# Nanobody edits against Ribonuclease P protein component

The target, Ribonuclease P protein component: MQKRLRFSKSRRLTLDLEFQRVRTEGSSVRGETLTLGVLKNAEPNAAARAGFITSRRVGSAVVRNRTRRRLREIFRKHQHKISGGVWIVTIATVGAARVTFPALEDEWLRLAERASILAL

The starting nanobody, numbered sequentially along its chain: QVQLQESGGGLEQPGGSLRLSCATSGVTSGINFRGWYRQAPGKQRELVATFSSKGDILYADFVEGRFTISRDNAKNTVYLQMNGLRPEDTAVYYCHAAERRNDPWDYEDYWGQGTQVTVSS

Structure prediction before any mutation:
Amino acid sequence: MQKRLRFSKSRRLTLDLEFQRVRTEGSSVRGETLTLGVLKNAEPNAAARAGFITSRRVGSAVVRNRTRRRLREIFRKHQHKISGGVWIVTIATVGAARVTFPALEDEWLRLAERASILAL
Amino acid sequence: QVQLQESGGGLEQPGGSLRLSCATSGVTSGINFRGWYRQAPGKQRELVATFSSKGDILYADFVEGRFTISRDNAKNTVYLQMNGLRPEDTAVYYCHAAERRNDPWDYEDYWGQGTQVTVSS
């Protein structure tokens, strides 16, 4: 019996302090509309955890919420590819809400590869 | 411009205690995070403890309840009470403050000069 693939709350980063840790201990990879902050080996032997932030420059609260939902969906689709123990923060900046979902997804995957967090 | 000055480091025995202090000067109204980091020889700098302006606190896993971060807003000072010291706690301890700029991933970081903590074996 196959269970539905989920991105559970326990795998989310939601606290400003968690984001701060990734920013100060980890590294960042910047793209056209996204930045990935990554902290490798944050929790060895644990599944990757992810958080999502939108700049106020992305748009209204409605637009920012939609953008975050799209980013969570991208992560959910690709989470099986991500190395364990990693904390990942995806930051959407100006223009992220104006690109298509496939374009946003492609950018995210390119950044994840550049950050060396994809397991093969 | 924010300036940070640590004090309270020194040599201690295993199981001993030290209290680090970090006096902050300059305009602090925009500071979002304050905390302590440490760096042992040959290792990367790592978080020890931090708190947000909202009052939330995060401790690194290795702290294991032995250290407590606190503040005195009237003196603009942040403290780290370190109990149950172990030889692996030997490091330079840095006070840190971060001020958020316009974007959510864009911070100005301020670092103190560091204070040495040495725990003998």

Every structure and binding outcome described here comes from computational prediction rather than measurement.

## The binder residues facing target D16, L17 and Q20

The first mutant, D56->R with I57->P in CDR2, gives a predicted loss against the starting design. Binder D56 rests on target L17 and I57 grazes it, whereas neither replacement keeps a stable contact. Binder F33 and S52 also leave L17, and K54 loses its salt bridge to target D16. Proline may distort the loop, at a cost that new framework contacts do not repay.

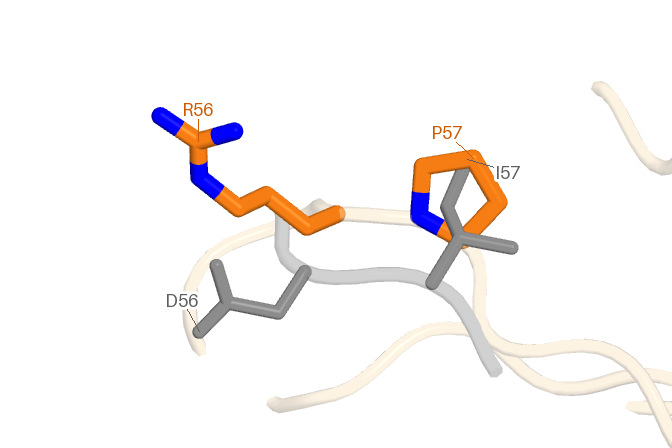
D56->R and I57->P, with the old binder laid onto the new pose, old side chains gray and new ones orange; target residues, blue in close-ups, are too distant to appear here. The close-ups each come from a single predicted structure, whose polar contacts are dashed; a bond that most other predictions lack is treated as absent in the text.

Combining K54->Y, D56->Y and H96->Y produces a large predicted loss. The original residues pair with target D16, lie against L17 and brush Q20 and T24, respectively. Three bulky rings may crowd this surface, but the mutant cannot be placed reliably on the target, so its contacts are unknown.

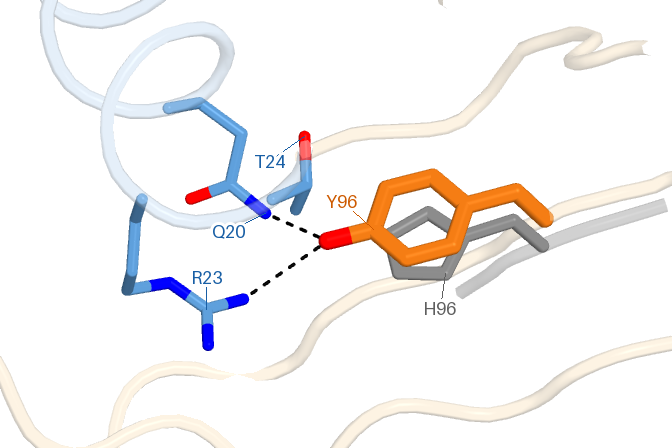
H96->Y beside target Q20, R23 and T24.

With F33->W in CDR1 and S52->Q in CDR2, the result is a predicted loss. Binder F33 covers target D16, L17 and Q20, while W33 misses L17. Q52 also gives up serine's contact with L17, only skimming D16, and the K54 salt bridge disappears. The larger pair seems to cover the hydrophobic leucine less well.

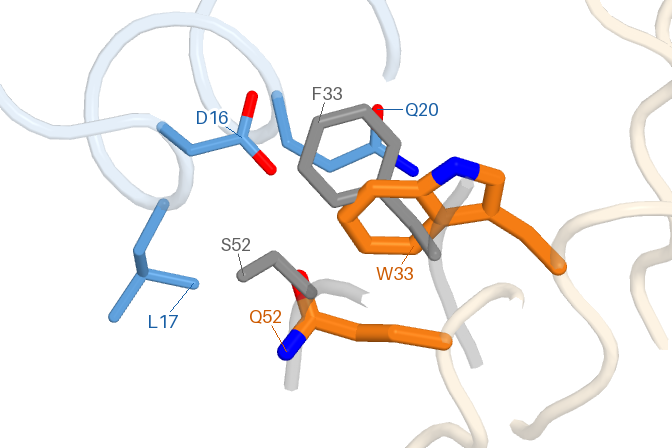
F33->W and S52->Q with target D16, L17 and Q20.

The mutant K54->R plus D56->I shows a large predicted loss. I56 touches target L17 as the aspartate does, but R54, though still positive, fails to reproduce lysine's salt bridge to target D16. In CDR3, W105 loses contact with target G37. These small changes do not readily explain the size of the loss.

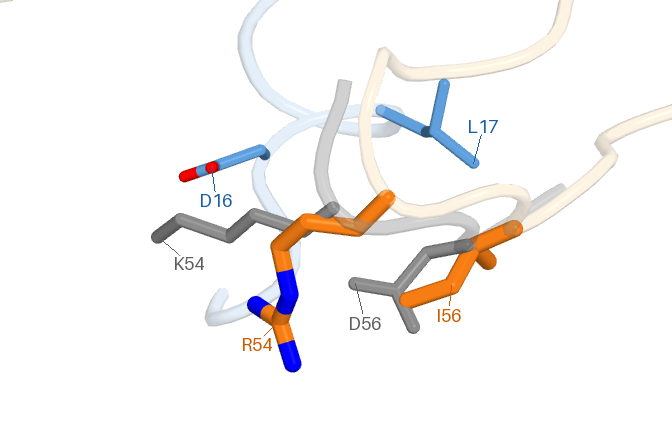
D56->I and K54->R near target D16 and L17.

Pairing K54->R with A98->V also brings a large predicted loss. R54 again finds no lasting partner, and V98 presses on target Q20, which alanine only grazes. The binder shifts, breaking the backbone hydrogen bond from L47 to target E25 and separating W105 from target F19. Both K54->R mutants fare badly, which makes that edit suspect, though neither isolates it.

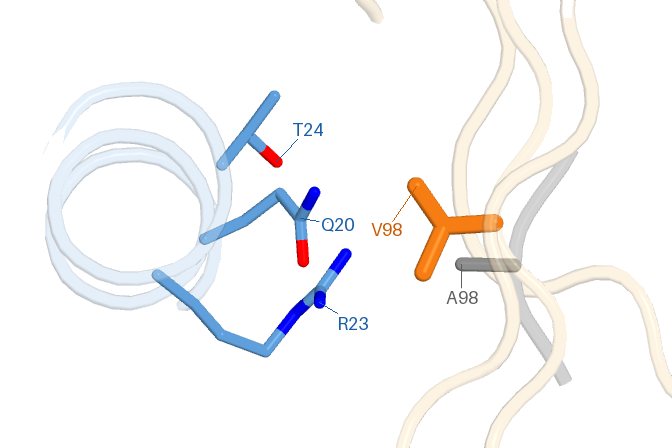
A98->V with target Q20, R23 and T24.

## CDR3 from position 102 to 109, with accompanying CDR2 sites

A predicted loss follows from F51->W with P104->T. W51 drops a marginal contact with target L17, and T104 retains target I53 but not S55. The adjacent binder residues suffer too: D103 loses its salt bridge to target R57, and W105 its hydrogen bond to target S28. Proline's rigidity may help position this stretch of CDR3.

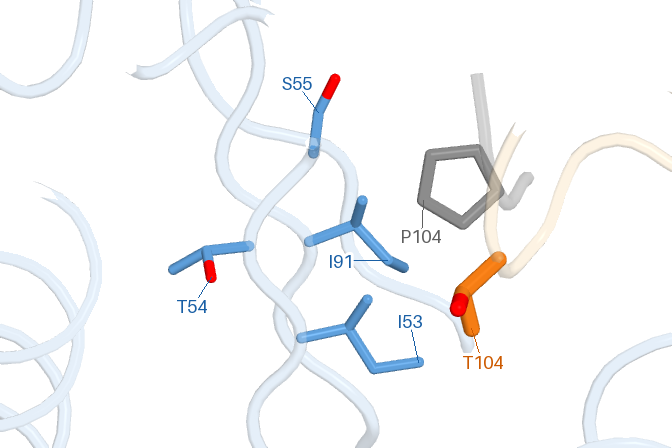
P104->T among target I53, T54, S55 and I91.

N102->D together with D103->E yields a predicted gain. Position 102 has no stable contact before or after. E103 preserves the hydrogen bond to target S55 and the salt bridge to R57, and now also lies against R57, plausibly thanks to its extra methylene. The bridge from binder K54 to target D16 disappears, so it seems dispensable. Both edits carry forward in the best design so far, with their separate contributions unknown.

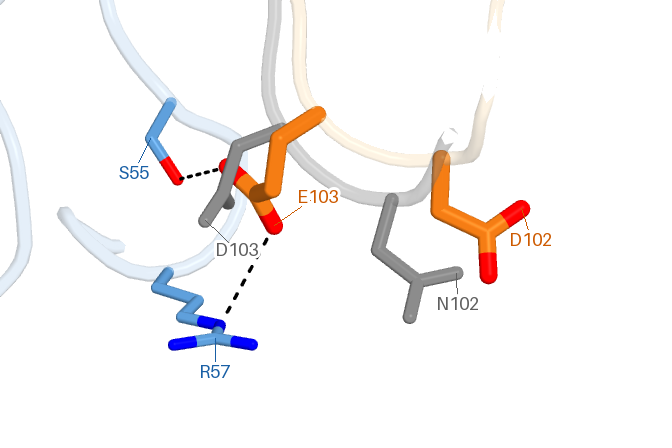
D103->E and N102->D with target S55 and R57.

Y107->F alone leaves predicted binding essentially unchanged and is not kept. The tyrosine's hydrogen bond to target Q20 goes, but the ring still sits on Q20 and R23. This suggests that the hydroxyl adds little.

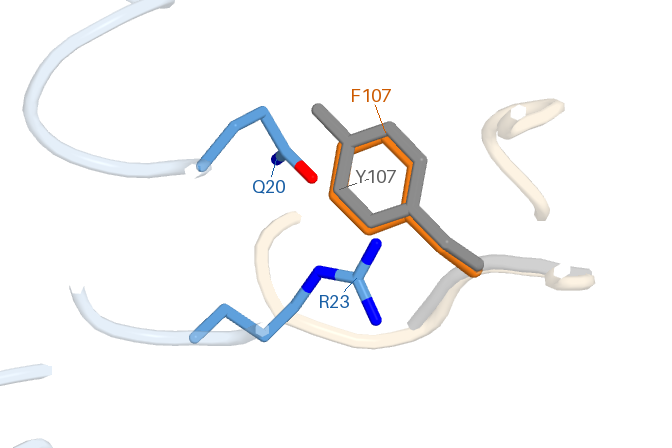
Y107->F against target Q20 and R23.

For S53->A, D56->I and Y107->F together, the outcome is a large predicted loss. Binder position 53 has no steady partner in either form, I56 firms up a faint contact with target L17, and F107 holds target R23 but leaves Q20. The contacts explain this only partly; serine 53 might support the shape of CDR2.

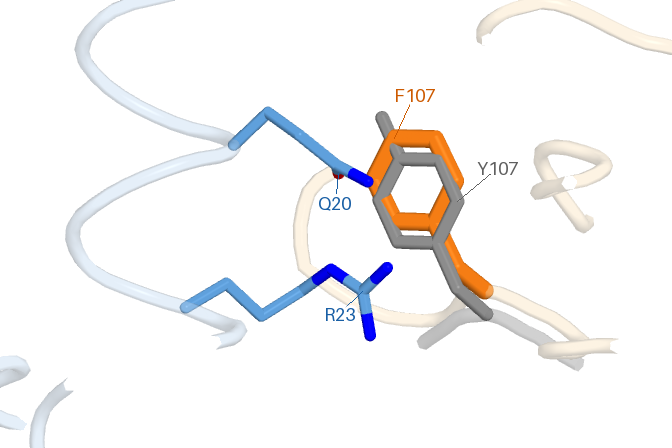
Y107->F in the triple mutant, with target Q20 and R23.

Making W105->F, Y107->S and D109->G at once leads to a large predicted loss. Binder W105 fills a largely hydrophobic pocket formed by target F19, V22, R23, G37, I53, V89 and I91. Y107 lies over Q20 and R23, and D109 pairs with R23's charge. Shrinking all three probably removes too much of the interface, and no reliable bound arrangement emerges.

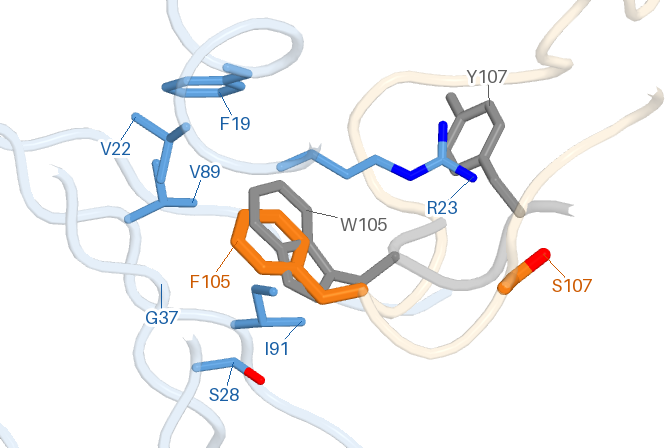
W105->F and Y107->S with target F19, V22, R23, S28, G37, V89 and I91.

## The patches around target L17 and R57

The single edit L58->D causes a large predicted loss. Binder L58 spans target L17 and R21, whereas aspartate reaches only L17 and forms no salt bridge with the arginine. Binder E103 also stops lying against target R57, and W105 loses its bond to target S28. This patch appears to need nonpolar cover despite the nearby positive charge.

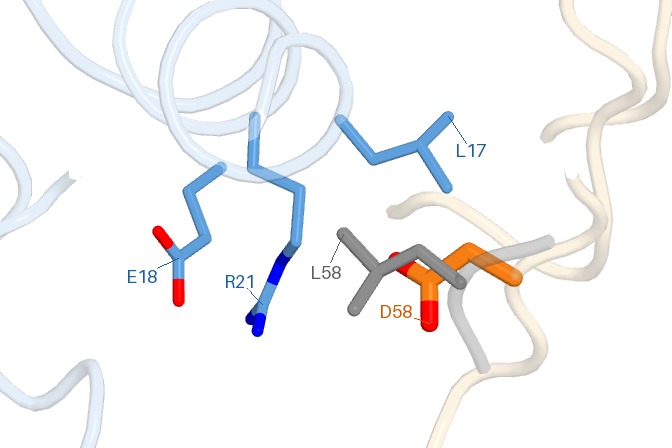
L58->D beside target L17, E18 and R21.

D56->N with E103->L comes out as a predicted loss. N56 hardly reaches target L17, much like aspartate. L103 still leans on target R57 but cannot supply glutamate's salt bridge or its hydrogen bond to S55, a likely cost. Binder D61 also ends up near the similarly charged target E43.

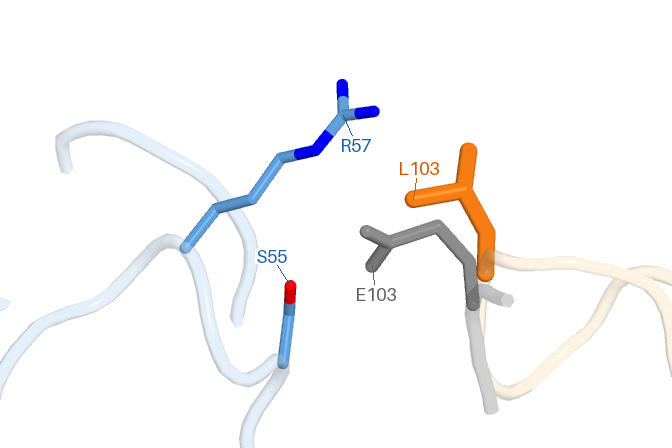
E103->L with target S55 and R57.

The mutant S52->N, D56->I and Y107->F gives a predicted gain. N52 keeps serine's contact with target L17 and adds packing and a hydrogen bond to D16. I56 brings a hydrophobic side chain onto L17, and F107 covers target Q20 and R23. The latter two edits fare badly alongside S53->A, so their company seems to matter. All three enter the best design so far.

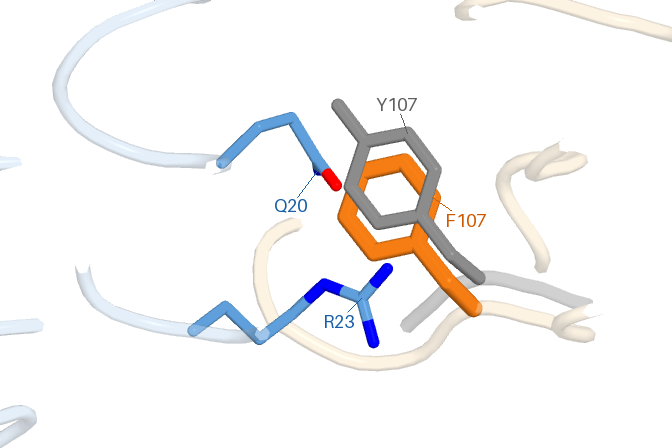
Y107->F in this mutant, with target Q20 and R23.

Adding F51->Y makes no appreciable difference to predicted binding, and F51 stays. Either ring only brushes target L17, so the added hydroxyl apparently finds no useful partner.

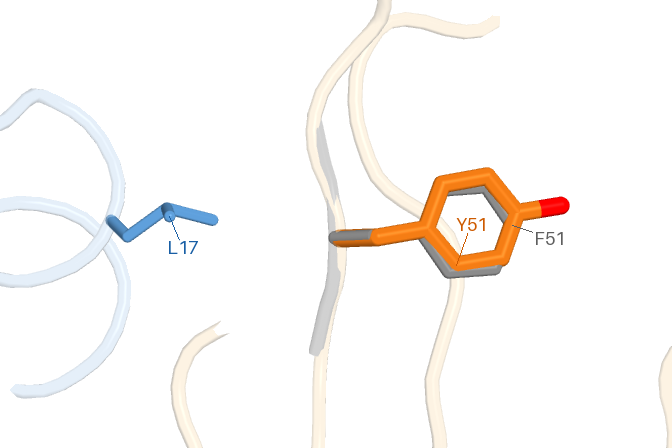
F51->Y near target L17.

## CDR3 and position 52 along the target's helix and strand

D109->N brings a predicted gain. Aspartate's salt bridge to target R23 gives way to a hydrogen bond from the neutral amide to T24. Binder E46, L58 and D61 pick up contacts with target E25, W87 and P44, respectively. Meanwhile, binder Y37 and W105 lose their hydrogen bonds to target T24 and S28, and P104 leaves target S55. The benefit may come from this broader resettling, and N109 joins the best design so far.

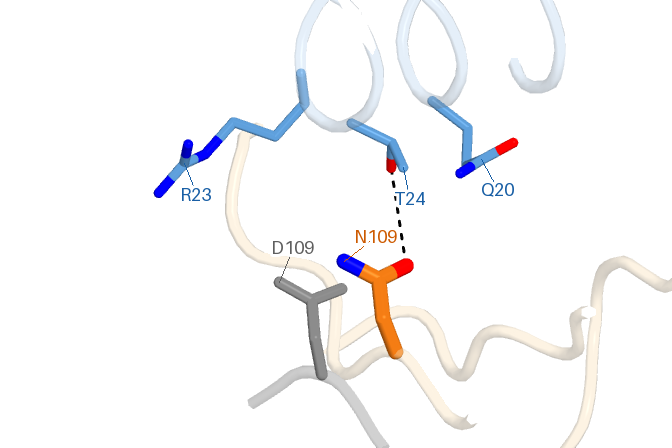
D109->N with target Q20, R23 and T24.

From F107->V comes a large predicted loss. The phenyl ring by now touches target F19, Q20 and R23, while valine reaches only R23. Binder D61 leaves target P44, and E103 loses a hydrogen bond to the backbone of target R56. Since tyrosine and phenylalanine perform alike, a broad aromatic face seems to matter more than hydrophobicity alone.

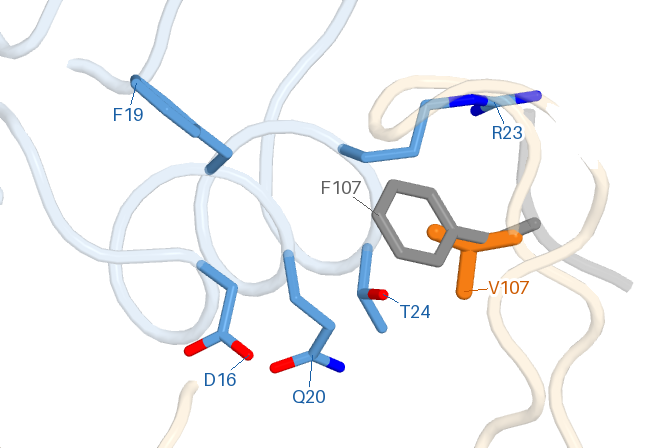
F107->V among target D16, F19, Q20, R23 and T24.

The combination N52->D, R100->K and N109->Y results in a large predicted loss. D52 stays on target L17 but loses the hydrogen bond to D16, whose negative charge may repel it. K100 preserves arginine's salt bridge to D16, and Y109 keeps the bond to target T24 while adding bulk against Q20 and T24. Several outlying contacts also rearrange, and no single edit can be blamed.

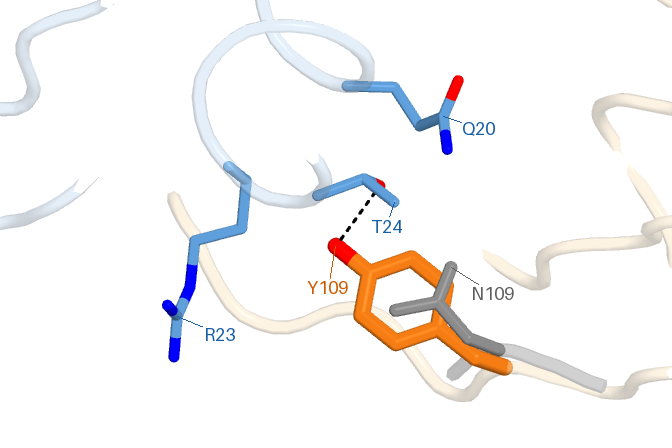
N109->Y beside target Q20, R23 and T24.

With N52->F and P104->V, the mutant shows a large predicted loss. Phenylalanine cannot replace asparagine's hydrogen bond to target D16, and valine lacks the constraining proline ring that rests on target I53. Either could contribute, but the modelled complex is too uncertain to reveal new contacts.

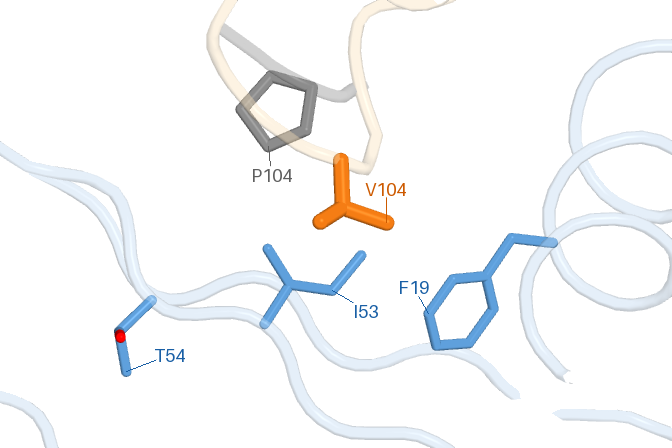
P104->V with target F19, I53 and T54.

## The whole interface

The best design overall carries S52->N, D56->I, N102->D, D103->E, Y107->F and D109->N. It shows a large predicted gain over the start, with a confidently modelled interface.

Its sequence: QVQLQESGGGLEQPGGSLRLSCATSGVTSGINFRGWYRQAPGKQRELVATFNSKGIILYADFVEGRFTISRDNAKNTVYLQMNGLRPEDTAVYYCHAAERRDEPWDFENYWGQGTQVTVSS

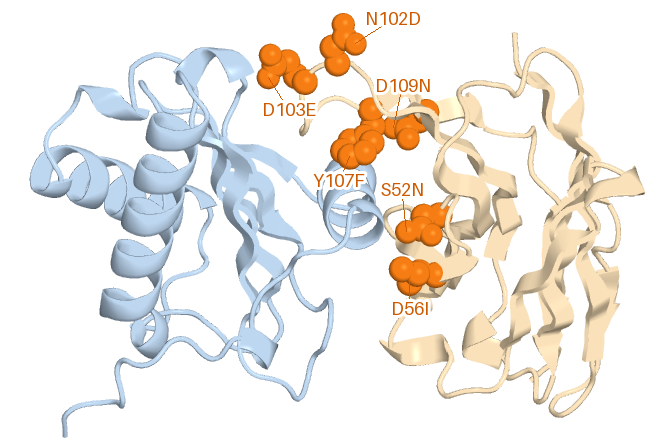
The final complex, with the target pale blue, the binder pale orange and side chains that differ from the start as orange spheres.

The predictions favor an aromatic core in CDR3: tryptophan at 105 in the target's hydrophobic pocket, and a ring at 107 across target F19, Q20 and R23. They also favor nonpolar cover for target L17 and R21, supplied by binder F33, L47, I56 and L58.

Around these patches, the favored design places neutral amides at 52 and 109 to hydrogen-bond with target D16 and T24, and a positive residue at 100 to pair with D16. Glutamate at 103 reaches target S55 and the R56 backbone, next to proline at 104 on target I53.

The clearest things to avoid, each predicted from a single edit, are aspartate at 58 and a small side chain such as valine at 107. Combined edits argue less directly against arginine at 54, an acidic or bulky residue at 52, replacing P104 and shrinking W105.